Designing a minibinder against a bacterial flavin reductase-like protein

A tyrosine on one of the target's helices is the most distinctive residue of this site, offering both an aromatic ring and polar groups. Around it lie nonpolar helix residues, loops and nearby strands. The target is a bacterial flavin reductase-like domain-containing protein, and the binder is a helical miniprotein of 63 residues. All the structures and binding outcomes here come from computation, and none from measurement.

Target sequence: MSVQPVEISKAYRLLQVGSTTMISAKYDGVENVMSAAWVGLAGERKVVAYIGTQAFTRQLVEKSGYFVVQIPVVSQMATVLYAGGRSSADAPDKNDTIPFFYQPEFDLPLVAGCAGWLVCKVMPYPDIQQQHNLFMGDIVAAWSDDRVFRNGHWIFDDAPDELRTVHYVAGGQFYAIGKGSKFDHGPGQD

Starting binder: MTREELFNMYLGAIRYYVENGMKEAVRQALKLMNKRFPKEEYKSLKESDAYKEVEKLVDELLK

Structure prediction before any mutation:
Amino acid sequence: MSVQPVEISKAYRLLQVGSTTMISAKYDGVENVMSAAWVGLAGERKVVAYIGTQAFTRQLVEKSGYFVVQIPVVSQMATVLYAGGRSSADAPDKNDTIPFFYQPEFDLPLVAGCAGWLVCKVMPYPDIQQQHNLFMGDIVAAWSDDRVFRNGHWIFDDAPDELRTVHYVAGGQFYAIGKGSKFDHGPGQD
Amino acid sequence: MTREELFNMYLGAIRYYVENGMKEAVRQALKLMNKRFPKEEYKSLKESDAYKEVEKLVDELLK
């Protein structure tokens, strides 16, 4: 066994093995999407997302009070790259290139083809937003592609491989979620 | 990330799709890469050995 120090400036990458997401938002008819690797849970009904001051999507989130977190799949690796590499000014045709759809309850763009969508209402914590670029949101609605998420559980083994979630790890690599193992019948699996 | 690194990530995604027979994902990835990297502005990248190899693999898959 070898334990080696990791340079502090790169240590955060040890946590970048989780789900890749995209964040979308809309305000006053203007919509945008960005890729986001720094999104996590802050409880069963709360999301925390880092949205930097340089991201155009941040303005839409601040003004609307909402953001959508979507879970991309393997067939969307290039979409994730496209969303992450461009601002609105650099790619004014994102809406023509990245297909959105809408649910009737919300005027918020959802990225078509993802495995899951979380509509988050921003909780008003201006200090952490201004000082740390952190947006905490209550999950107020969610949908899934039921080929890979049913009855509150991810299920990949019976679905086409292109619907596995895609995971960006720092250094320019993507991984598809791998083959799972299921334990014996345990209570509380529903 | 540099523009060359981003270009190589698109190529990596396309190669993954070709290896797994995912034709529609290949078409979509090419569309997005070509919008991000127009040929007129990025000719040297699109003349690289890495690009040519991927282009050959795509041509074989899509015929």

The tyrosine is the target's Tyr82, on the same helical stretch as Met77, Ala78, Thr79 and Leu81. The binder faces this stretch with its first two helices. Each variant is built on the running best and compared with it, and mutations always belong to the binder.

We begin in the first helix, where the prediction is that Tyr10→Trp greatly weakens binding. The original tyrosine rests against the target's Ala78 and Leu81 and hydrogen bonds to the backbone of Tyr82. With tryptophan, no reliable bound arrangement emerges, perhaps because the larger ring does not fit. Tyr10 stays.

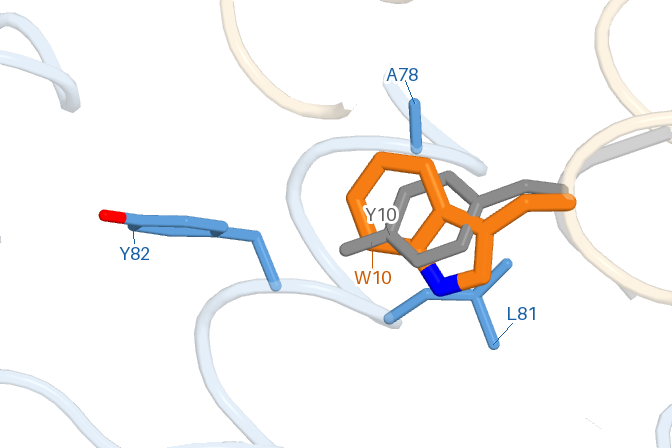
Tyr10→Trp beside Ala78, Leu81 and Tyr82, with the old side chain gray, the new one orange and the target's residues blue. These views use one predicted model apiece and draw its polar contacts as dashes; the text follows the consensus of the predictions, so the two can differ.

After Arg36→Gln, in the second helix, the predicted affinity is higher. The arginine lies against the target's Tyr82 and Arg86, bringing positive charges close together. Neutral glutamine keeps the Tyr82 contact, hydrogen bonds to that residue's backbone and touches Gly85. Relief of charge repulsion is a likely reason for the gain, and this variant becomes the running best.

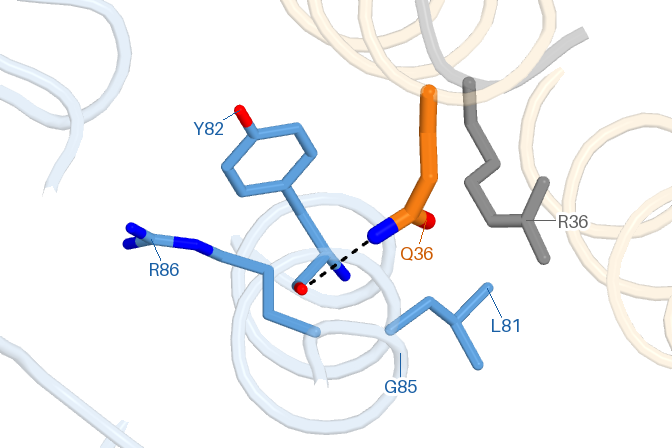
Arg36→Gln near the target's Tyr82, Gly85 and Arg86.

The next change is Leu32→Ile, also in the second helix, and the computed verdict is that it destabilizes binding. Leucine fits against the target's Ala78, Thr79, Tyr82 and Thr97. Isoleucine loses Thr79, while the binder's Gln28 loses a hydrogen bond to the Thr97 backbone and its Lys35 leaves Tyr82. Since these side chains are isomers, shape probably matters here as well as hydrophobicity. Leu32 is kept.

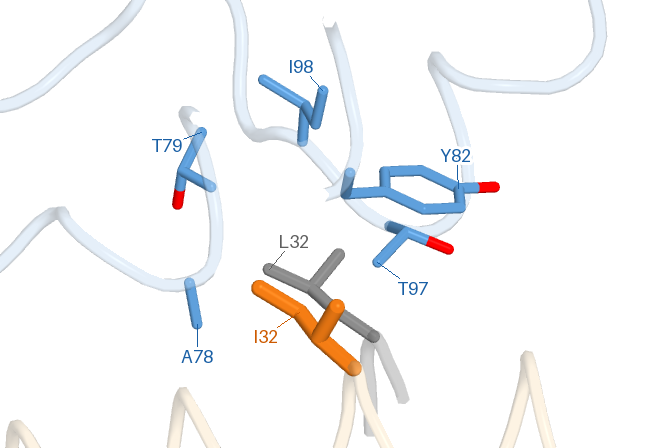
Leu32→Ile among the target's Ala78, Thr79, Tyr82 and Thr97.

Bearing Tyr16→Ile, Ala29→Trp and Gln36→Thr, the binder is predicted to bind far less strongly. In the running best, Tyr16 of the first helix covers the target's Val74 and Met77, Ala29 of the second grazes Ala78, and Gln36 meets Tyr82 and Gly85. The variant has no dependable placement on the target. Shortened side chains or crowding by tryptophan could be responsible, and all three mutations are dropped.

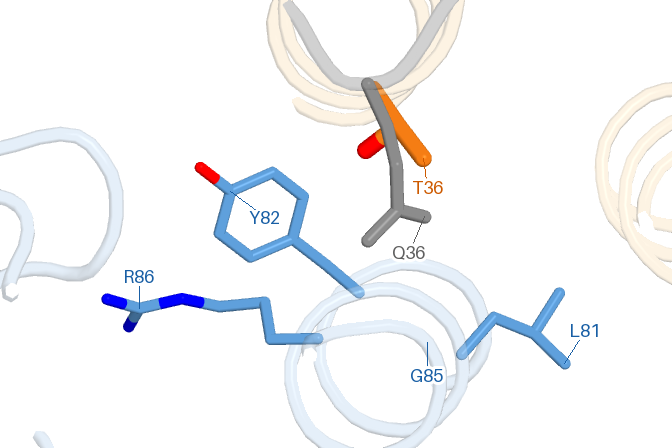
Gln36→Thr near the target's Tyr82, Gly85 and Arg86, with the variant overlaid on the earlier pose.

Here Tyr17→Phe, in the first helix, keeps modelled binding about steady. Tyrosine contacts the target's Val74, Ser75 and Met77 and hydrogen bonds to their backbone. Phenylalanine, lacking the hydroxyl, gives up those bonds and the Val74 contact but still lies against Ser75 and Met77. The ring may therefore supply most of this position's value. The running best retains tyrosine.

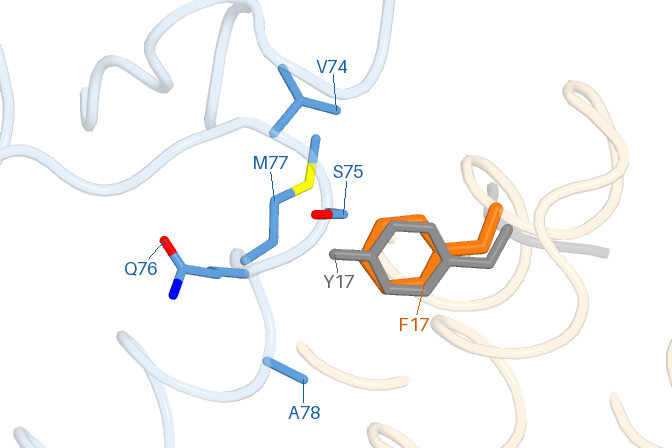
Tyr17→Phe beside the target's Val74, Ser75 and Met77.

The expectation for Met22→Arg, in the loop between the binder's first two helices, is much weaker binding. Methionine touches the target's Ser75 and Glu162. Arginine might seem a natural partner for glutamate, yet the complex has no convincing structure. A nearby opposite charge does not guarantee a salt bridge, and the old contacts do not explain the loss. Met22 remains.

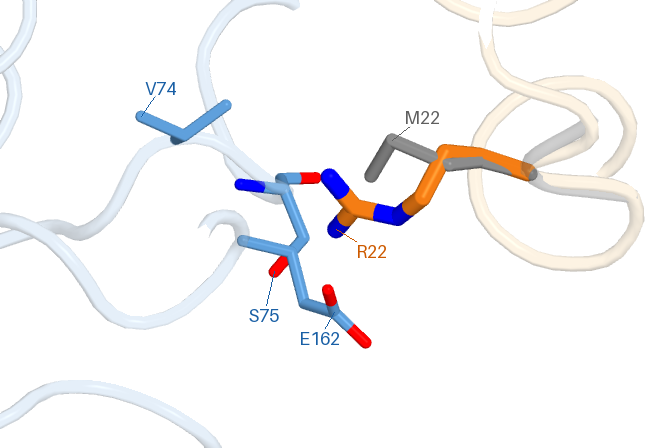
Met22→Arg near the target's Val74, Ser75 and Glu162, superimposed on the earlier pose.

After Ala29→Arg, the computed affinity is far lower. This second-helix alanine only brushes the target's Ala78, and with arginine the binder finds no well-defined position. There may be little room for a large side chain, which would also fit the earlier variant containing Trp29. Alanine stays.

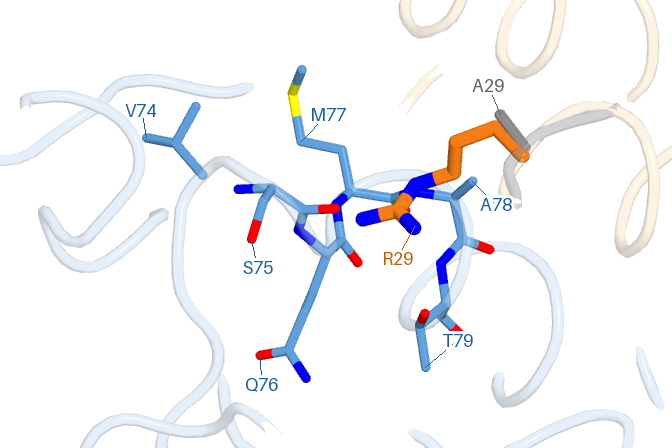
Ala29→Arg near the target's Met77, Ala78 and Thr79, laid over the earlier pose.

For Met9→Glu, Ala13→Val and Asn34→Glu together, the modelled verdict is that they stabilize binding. In the first helix, Glu9 keeps methionine's contacts with the target's Leu81, Tyr168 and Gly172, loses Phe174, and adds a hydrogen bond to Tyr168. Val13 keeps alanine's contact with Met77 and also reaches Ala78 and Phe174, plausibly filling a nonpolar gap. Position 34, in the second helix, has no lasting target contact either way, and the binder's Gln36 loses its hydrogen bond to Tyr82. The credit cannot be divided, and all three mutations enter the running best.

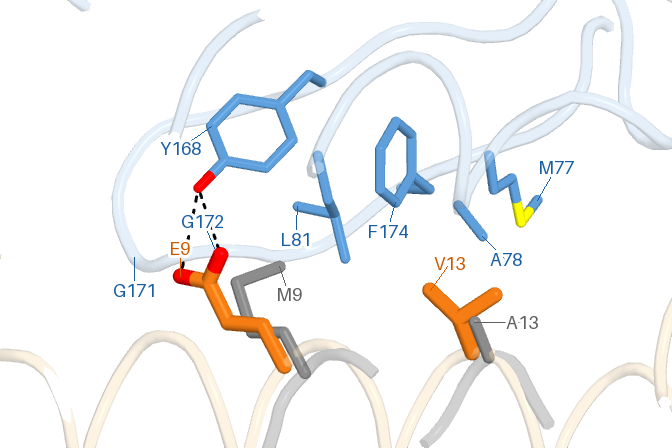
Met9→Glu and Ala13→Val among the target's Met77, Ala78, Leu81, Tyr168 and Phe174.

Bearing Arg3→Phe, Leu6→Phe, Glu9→Val and Leu32→Phe, the binder is expected to bind less strongly. Position 3, early in the first helix, stays clear of the target. A turn later, Phe6 adds the target's Gly85 to leucine's contact with Leu81. Phe32 keeps its predecessor's partners and adds Ile98, but Val9 loses both packing and hydrogen bonding with Tyr168. That loss or the bulk at position 32 may outweigh the new contacts. The set is discarded.

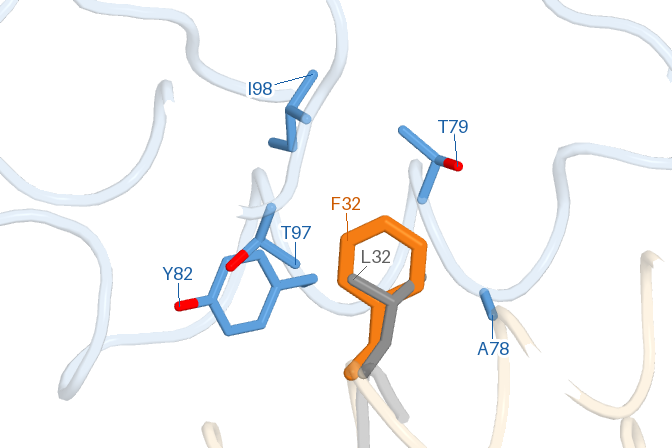
Leu32→Phe among the target's Ala78, Thr79, Tyr82, Thr97 and Ile98.

Here Tyr16→Gln, Met22→Phe and Leu32→Lys sharply lower predicted binding, and no trustworthy complex results. They remove the ring covering the target's Val74 and Met77, put a rigid ring in place of the flexible methionine beside Val74, Ser75 and Glu162, and bring a charge to the patch around Ala78 and Tyr82. Any of these could be costly, and none is retained.

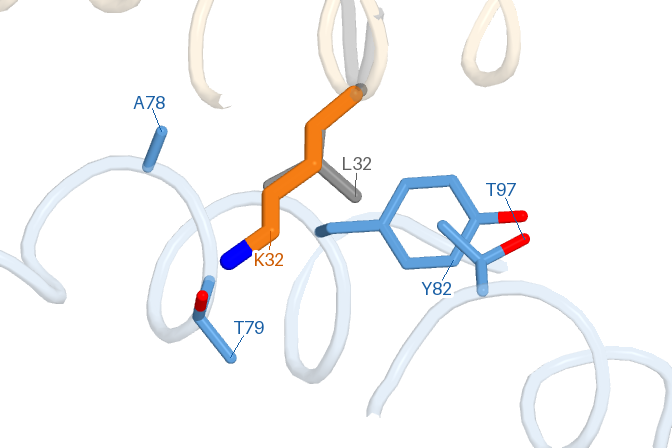
Leu32→Lys near the target's Ala78, Thr79, Tyr82 and Thr97, placed on the earlier pose.

The prediction is that Arg3→Gln, Glu9→Met, Tyr10→Phe and Gln36→Met leave binding essentially unchanged. Position 3 still makes no steady contact. Met9 holds the target's Leu81, Tyr168 and Gly172 without glutamate's hydrogen bond. Phe10 keeps Ala78 and Leu81 and trades its predecessor's backbone bond for packing against Tyr82. Met36 keeps Tyr82 and Gly85, loses a hydrogen bond to the Gly85 backbone, and touches Arg86 without bringing a charge. Nonpolar contact seems able to stand in for these bonds, though gains and losses could be cancelling. The running best stands.

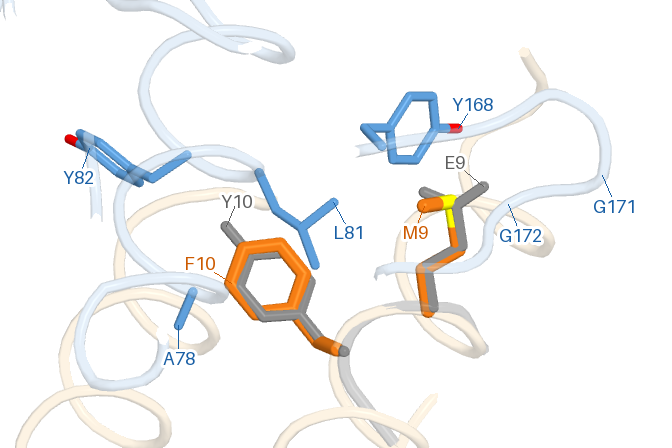
Glu9→Met and Tyr10→Phe beside the target's Ala78, Leu81, Tyr82 and Tyr168.

After Arg3→Leu, Val13→Leu, Ala25→Tyr and Lys35→Arg, the expected affinity is much lower. Leu3 stays off the interface, and Leu13 adds the target's Leu81 to valine's contacts. In the second helix, Tyr25 presses on Ser75, which alanine only skims, while Arg35 keeps Tyr82 and hydrogen bonds to Thr97 where lysine packs against it. However, the binder's Tyr10 loses Ala78, and its Tyr17 loses both contact and hydrogen bond with Ser75. The larger side chains may be displacing their neighbours. None is carried forward.

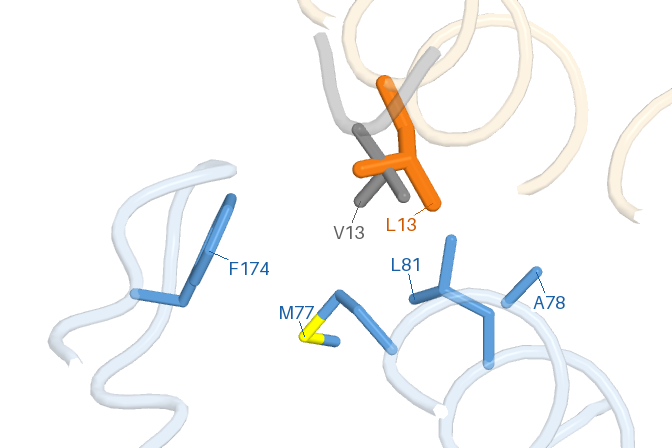
Val13→Leu among the target's Met77, Ala78, Leu81 and Phe174.

With Glu9→Asp, Tyr10→Phe, Leu32→Asn and Gln36→Asn, the computed verdict is strong destabilization of binding. Asp9 retains only the target's Leu81, falling short of Tyr168 and Gly172. Asn32 loses Ala78, Thr79 and Thr97, and Asn36 loses Gly85, leaving both with Tyr82 alone. Phe10 again swaps its backbone bond for packing, as it does in the earlier neutral variant, so suspicion falls mainly on the short polar replacements. The running best is unchanged.

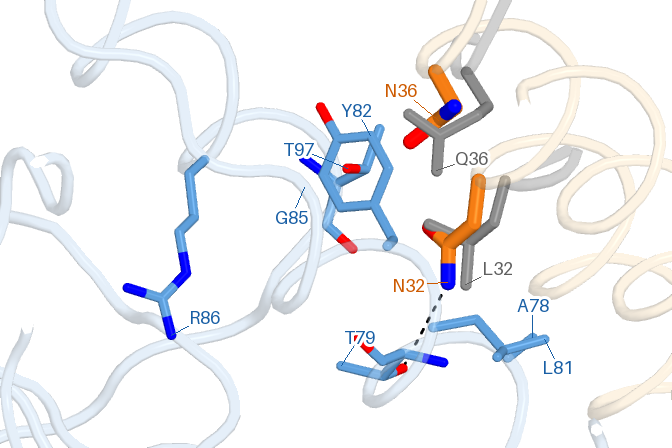
Leu32→Asn and Gln36→Asn near the target's Ala78, Thr79, Tyr82, Gly85 and Thr97.

Bearing Leu6→Tyr, Tyr16→Phe, Tyr17→Trp and Lys35→Asn, the binder is modelled as binding far less strongly. The original residues span the site, with Leu6 on the target's Leu81, the two tyrosines around Val74 and Met77, and Lys35 on Tyr82 and Thr97. The variant yields no credible bound structure. Tryptophan may be too large for position 17, but its effect is not isolated, and the whole set is dropped.

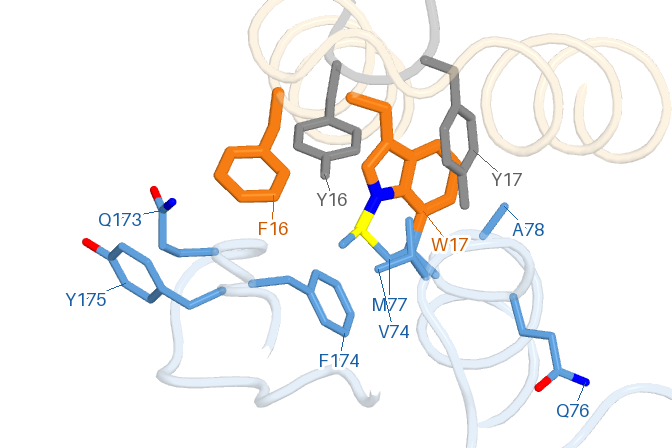
Tyr17→Trp and Tyr16→Phe near the target's Val74, Met77 and Phe174.

Here Leu6→Phe, Ala25→Glu, Lys56→Ala and Asp59→Asn raise predicted binding. Phe6 again extends from the target's Leu81 to Gly85, and Glu25 makes fuller contact with Ser75 than alanine does. Positions 56 and 59, in the fourth helix, make no steady target contact before or after. The binder's Lys35 gains a hydrogen bond to Thr97, while its Tyr10 leaves Ala78 and its Met22 leaves Val74 and Ser75. Better coverage of the site's edges may help, but Phe6 also appears in a less favorable variant, so the gain belongs to the group. All four mutations are kept.

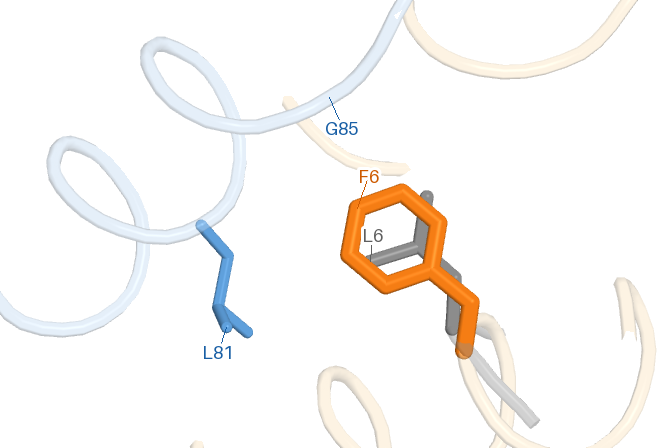
Leu6→Phe beside the target's Leu81 and Gly85.

This variant is the overall best, carrying Leu6→Phe, Met9→Glu, Ala13→Val, Ala25→Glu, Asn34→Glu, Arg36→Gln, Lys56→Ala and Asp59→Asn. It is predicted to bind far better than the starting design, with a confidently modelled interface.

Final binder: MTREEFFNEYLGVIRYYVENGMKEEVRQALKLMEKQFPKEEYKSLKESDAYKEVEALVNELLK

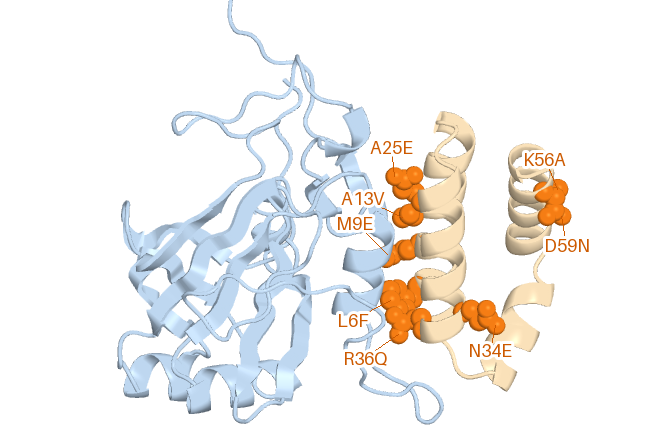
The final complex, with the target pale blue, the binder pale orange and side chains that differ from the start as orange spheres.

For this target, the predictions favor close, mostly nonpolar coverage of the helix from Met77 to Tyr82. On the binder's first helix, that means tyrosine or phenylalanine at positions 10 and 17, and a side chain at 9 long enough to reach the target's Tyr168, such as glutamate or methionine. Phe6, Val13 and Tyr16 complete this face in the best design, though none is tested alone. Beyond that helix, the predictions favor methionine at 22, small alanine at 29, leucine at 32 and an uncharged residue such as glutamine at 36, with Glu25 and Lys35 meeting the target's Ser75 and Thr97.

They argue against a positive charge beside the target's Arg86, and against tryptophan at binder position 10, arginine at 22 or 29, and isoleucine at 32. Less certainly, since the evidence comes from combined mutations, they disfavor short side chains at 9 and 36, polar ones at 32, and added bulk that disturbs neighbouring contacts.